Student: The target is the phosphopantetheine attachment site from Pseudomonadota.

Target sequence: MSLIDTLQRHISTFISTEADLPADEIDLHSPLGALGVGSLLGTRLIGNLEEHFAVRLRPTLLFEHPSIAELASAVAGIVAGDQQKESAHV

Starting binder: SPEAARAAEEVIAKYRDRFTDPKDRRWFERFLRHIAEIPLPPEARRRSLEEHAAKFVSEYRARQRRRAQ

Co-folded model of the target and the binder:
Amino acid sequence: MSLIDTLQRHISTFISTEADLPADEIDLHSPLGALGVGSLLGTRLIGNLEEHFAVRLRPTLLFEHPSIAELASAVAGIVAGDQQKESAHV
Amino acid sequence: SPEAARAAEEVIAKYRDRFTDPKDRRWFERFLRHIAEIPLPPEARRRSLEEHAAKFVSEYRARQRRRAQ
């Protein structure tokens, strides 16, 4: 499973749990606000991604990439770049 | 910048006591510190910080009311 696919599934699971939405109602291209993700839940999501993927993320990514698909793609690029820098950890 | 950091801390201080969960307070503070880094003139920066802070607090209060029900 690709890093982008992994991120899409991780973000979708977070939203399903925190916004109390069935997984089949989560459209990867809907604006996060339409899924019930505002600044609070969005910031929690950013923190969850940082912990799980061991990266540093700006919360403003939510405004720059306001859907699951866009956010996953942006975070995937950051994770891939950081893993190259962090090669000594693996 | 020192000026952006000061603006963020001033706005954070206005709303800090609105959070009952310390973890959510830390998310709020982090959020505003990053908003302050957006390159804007000082008056626009302060307005942006206050608008984002108010929205964050409003969303926090709305979710707390829902969970209490």

Tutor: Nothing here is measured in a lab; the structures and each mutation's effect are computed predictions.

Student: Tell me plainly whether H52I, in the binder's third helix, helps or harms predicted binding.

Tutor: The starting design has no reliable placement on the target, so H52 has no contacts to assign. The mutation harms predicted binding. The variant cannot be placed either, leaving the cause unclear.

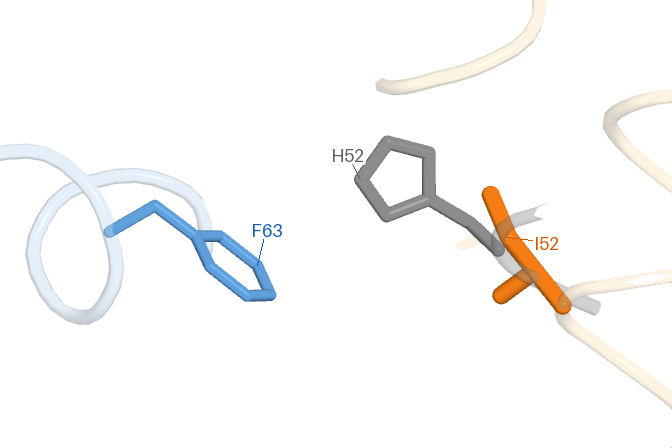
H52I near target F63, with the old side chain gray, the new one orange and target residues blue. Here and below, any dashes link polar atoms that lie close in one sampled model; a bond that most other predictions lack is treated as absent in the text.

Student: W27, in the binder's second helix, likewise has no dependable contacts. Does the W27L variant gain or lose predicted affinity?

Tutor: It gains predicted affinity and becomes the working design. The binder now takes a definite position, with L27 against target T43 and R44. Leucine probably fits this helical surface better than bulky tryptophan.

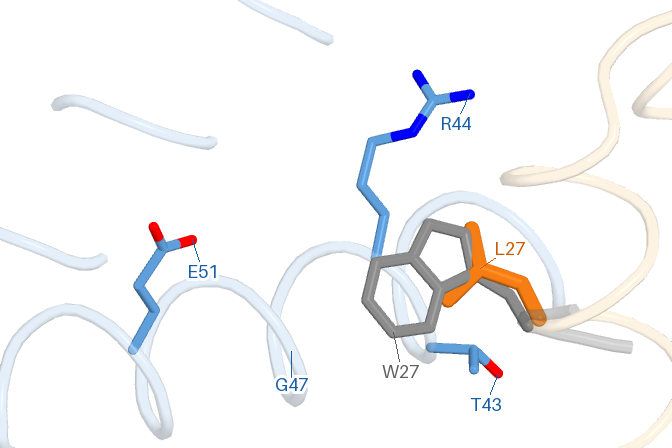
W27L with target T43, R44, G47 and E51.

Student: Binder E59 touches target G38 and L40 and hydrogen-bonds to the backbone of S39, L40 and L41. Would E59Q disrupt modelled binding?

Tutor: Yes, modelled binding is severely disrupted, and the placement becomes uncertain. Backbone NH groups at the start of a helix welcome a negative carboxylate, which neutral glutamine probably replaces poorly.

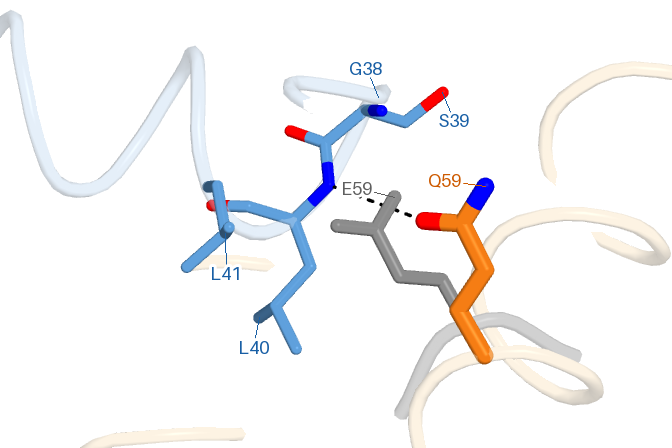
E59Q with target G38, S39, L40 and L41.

Student: Binder R30 forms a salt bridge with target E50 and a hydrogen bond to the backbone of L57. Does R30N help or harm?

Tutor: It harms predicted binding greatly, leaving no clear docking. Asparagine is probably too short to engage the patch that arginine reaches.

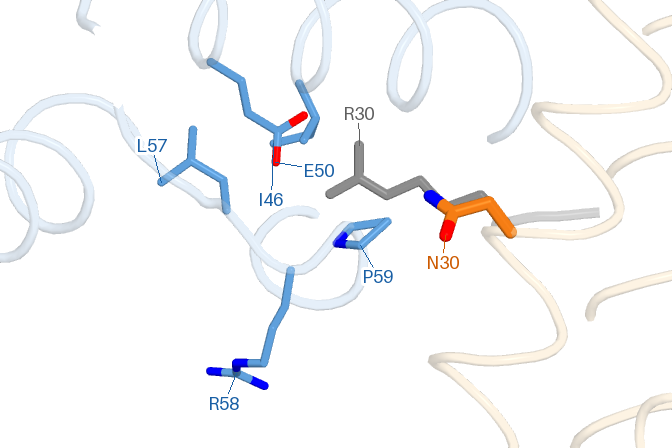
R30N with target I46, E50, L57 and P59.

Student: Binder H34 rests on target R58 and P59, while binder S58 has no consistent contact. Tell me whether the H34N, S58A variant gains or loses computed affinity.

Tutor: It loses much of its computed affinity and has no settled position. Removing the histidine ring may cost packing, but the two mutations cannot be separated.

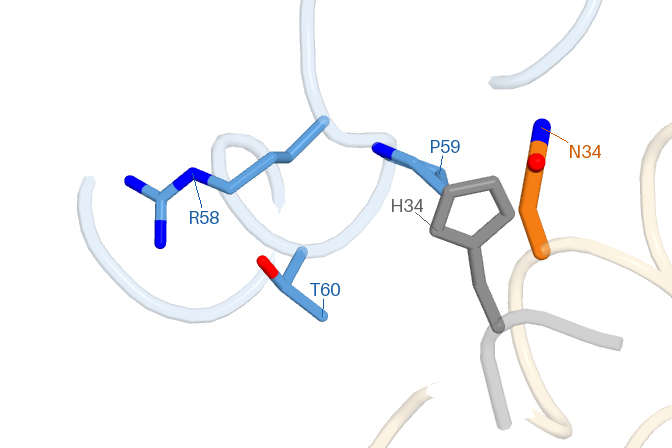
H34N with target R58, P59 and T60.

Student: Binder F56 lies against target S39 and L40, and binder R63 against target L41. Would F56M with R63Y disrupt predicted binding?

Tutor: Yes, predicted binding is badly disrupted, with no trustworthy contacts left. Both mutations alter how the third helix meets the target, so either could be responsible.

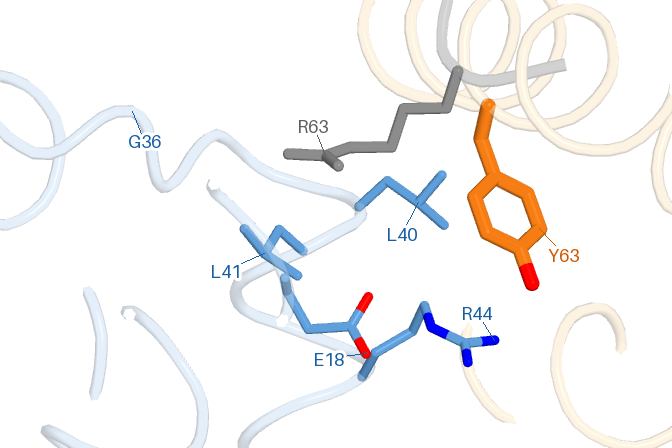
R63Y with target E18, L40, L41 and R44.

Student: Binder F31 touches target S39 and F63, and binder E59 holds the target backbone. Do F31Q and E59L together help or harm?

Tutor: They harm predicted binding greatly, and the docking becomes unclear. Leucine's side chain cannot hydrogen-bond, and glutamine puts a polar group where a ring packed. This pair alone doesn't show which matters more.

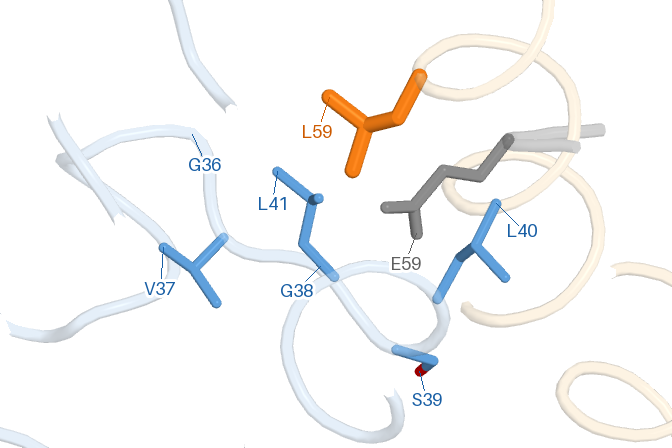
E59L with target G38, S39, L40 and L41.

Student: Back at the binder ring on target S39 and L40, does the F56Y variant gain or lose predicted affinity?

Tutor: It loses predicted affinity and cannot be placed reliably. Tyrosine keeps the ring, but its hydroxyl may lack room or a hydrogen-bond partner.

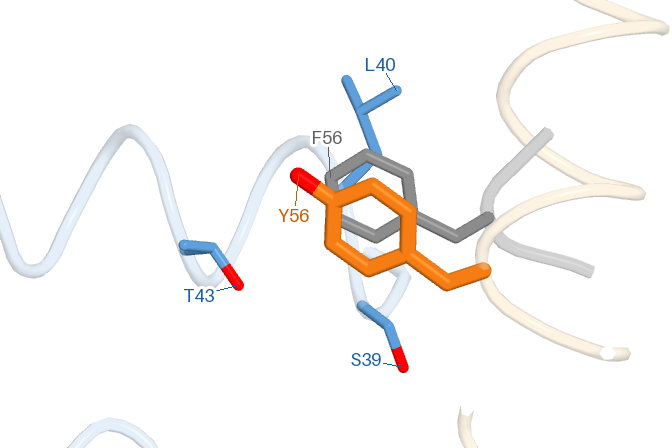
F56Y with target S39, L40 and T43.

Student: Would R30H, replacing the arginine that reaches target E50 and L57, disrupt modelled binding?

Tutor: Yes, modelled binding falls sharply, with no firm placement. Like asparagine, histidine probably gives up arginine's reach without covering enough surface to compensate.

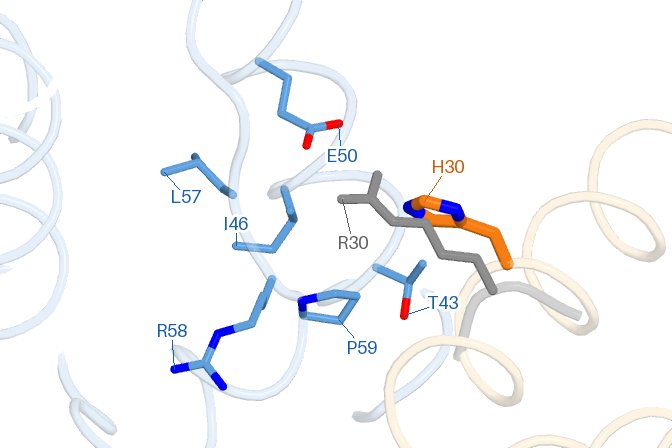
R30H with target T43, I46, E50, L57 and P59.

Student: E59M replaces the glutamate bonded to the backbone of target S39 through L41. Tell me plainly whether it helps or harms.

Tutor: It harms predicted binding severely, and no clear arrangement emerges. Methionine has length but no carboxylate, suggesting that filling the space is not enough.

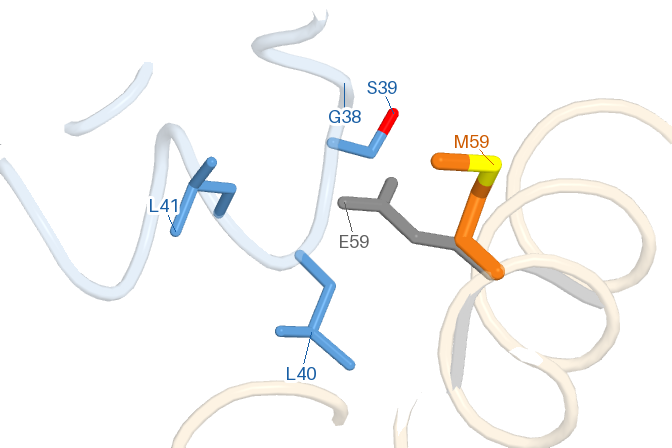
E59M laid onto the earlier design's pose, with target G38 through L41.

Student: F56S removes the ring beside target S39 and L40. Does this variant gain or lose computed affinity?

Tutor: It loses computed affinity heavily, along with its defined position. Small, polar serine probably leaves target L40 poorly covered.

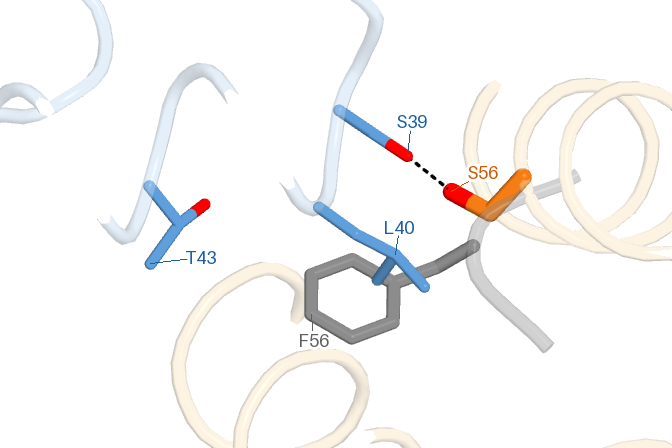
F56S with target S39, L40 and T43.

Student: Binder L27 sits on target T43 and R44, while binder H52 only grazes target F63. Would L27F with H52N disrupt predicted binding?

Tutor: Yes, predicted binding is strongly disrupted, and the contacts become uncertain. Phenylalanine may fit position 27 poorly, as tryptophan seems to, but H52N could also contribute.

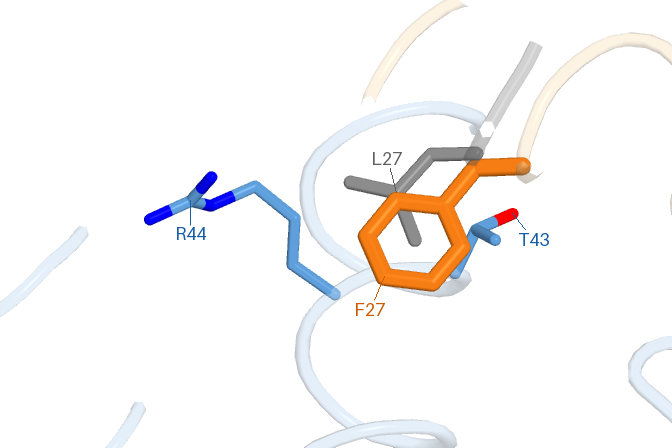
L27F with target T43 and R44.

Student: Does F31A, trimming the ring that meets target S39 and F63, help or harm?

Tutor: It harms predicted binding greatly, leaving the binder without a dependable position. A methyl group probably cannot fill the space the ring occupies.

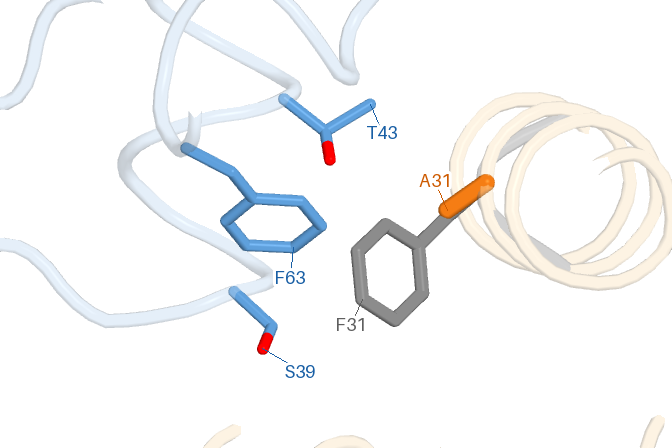
F31A laid onto the earlier design's pose, with target S39, T43 and F63.

Student: F56L puts leucine where the ring contacts target S39 and L40. Does the variant gain or lose modelled affinity?

Tutor: It loses a great deal of modelled affinity, and its docking is unresolved. Hydrophobicity alone seems insufficient; the site probably favors phenylalanine's broad, flat shape.

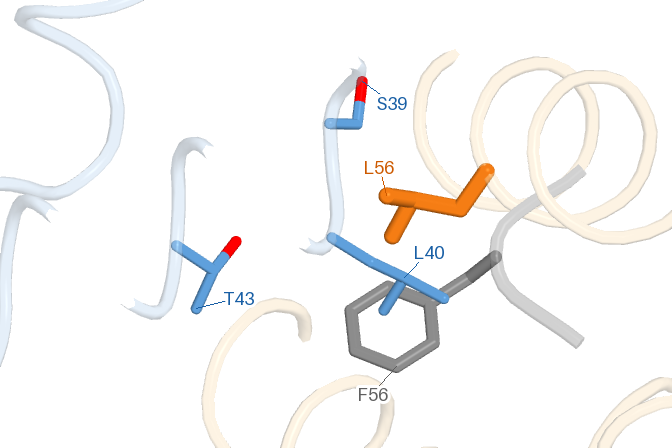
F56L with target S39, L40 and T43.

Student: Would F31M, at the contact with target S39 and F63, disrupt predicted binding?

Tutor: Yes, predicted binding is disrupted, though less than with alanine. The placement is again uncertain, but methionine may supply part of the ring's nonpolar bulk.

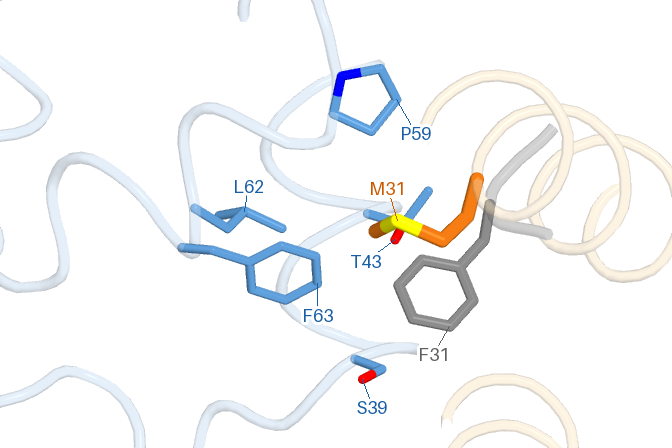
F31M with target S39, T43, P59, L62 and F63.

Student: Binder F19 lies in a loop with no lasting target contact. Does F19V help or harm?

Tutor: Neither, really: predicted binding is about the same, so the working design keeps F19. Valine makes no lasting contact either. Elsewhere, binder K23 gains a salt bridge with target E51, and binder F31 and F56 pick up target P59 and T43 respectively, without evident benefit.

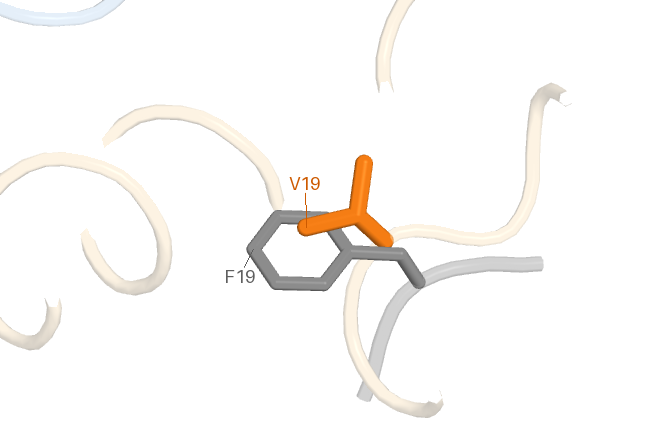
F19V, with no target residue close enough to draw.

Student: Take E59L alone, at the glutamate bonded to target S39 through L41. Does that variant gain or lose predicted affinity?

Tutor: It loses predicted affinity sharply, even without F31Q, and has no reliable placement. Glutamine, methionine and leucine all point to a need for the carboxylate.

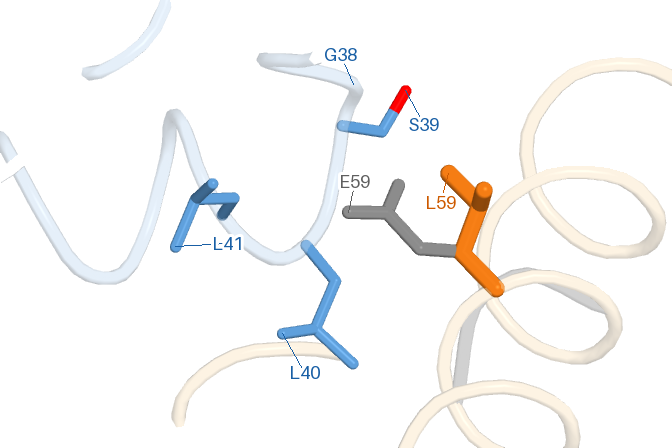
E59L laid onto the earlier design's pose, with target G38 through L41.

Student: Binder R63 touches target L41, and binder R67 has no regular partner. Would R63D with R67K disrupt modelled binding?

Tutor: No, they greatly enhance modelled binding, and both join L27 in the working design. D63 contacts target L40 and forms a salt bridge with target R44, while K67 sits near that same positive charge. Binder E59 gains packing against target S39 but loses its bond to L41, and binder Y60 loses contact with target L40. Placing a negative charge beside R44 plausibly explains the gain, though neither mutation is tested alone.

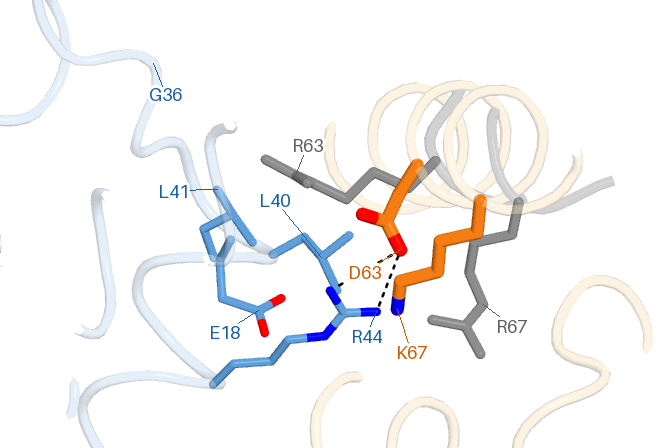
R63D and R67K with target E18, L40, L41 and R44.

Student: R30W replaces the arginine linked to target E50 and the L57 backbone. Tell me plainly whether it helps or harms.

Tutor: It helps predicted binding greatly and is carried forward. W30 spreads across target T43, I46, G47, E50 and P59. The salt bridge is therefore dispensable here: tryptophan's large ring system probably repays its loss with packing that asparagine and histidine cannot offer.

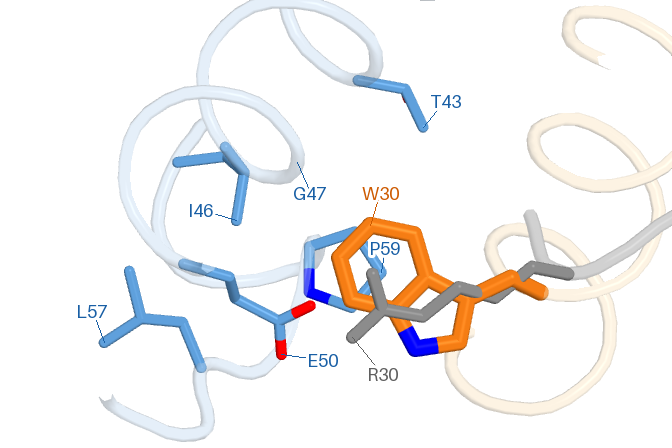
R30W with target T43, I46, G47, E50, L57 and P59.

Student: Which design ranks best overall?

Tutor: The one carrying W27L, R30W, R63D and R67K, which has a confidently modelled interface and far better predicted binding than the start.

Its sequence: SPEAARAAEEVIAKYRDRFTDPKDRRLFEWFLRHIAEIPLPPEARRRSLEEHAAKFVSEYRADQRRKAQ

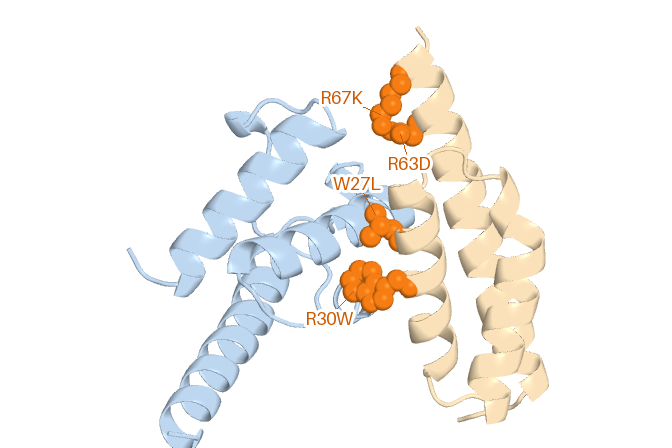
The final complex, with the target pale blue, the binder pale orange and side chains that differ from the start as orange spheres.

Student: What does this target want from a binder?

Tutor: The predictions favor two helices that combine well-fitted nonpolar side chains with acidic ones. On the binder's second helix, they favor leucine at 27 against target T43 and R44, tryptophan at 30 over the patch around target I46 and P59, and phenylalanine at 31 against target S39 and F63.

On the third helix, they favor phenylalanine at 56 against target S39, L40 and T43, and glutamate at 59 for the backbone of target S39 and L40. Target R44 pairs with binder D24 and D63, although neither bridge's contribution is isolated. Binder H34 adds contact with target R58 and P59, and binder I35 and H52 with target F63.

The predictions argue against tryptophan at binder position 27, short polar residues at 30, replacing either phenylalanine at 31 or 56, and neutral side chains at 59. Even conservative swaps such as F56Y and E59Q weaken predicted binding.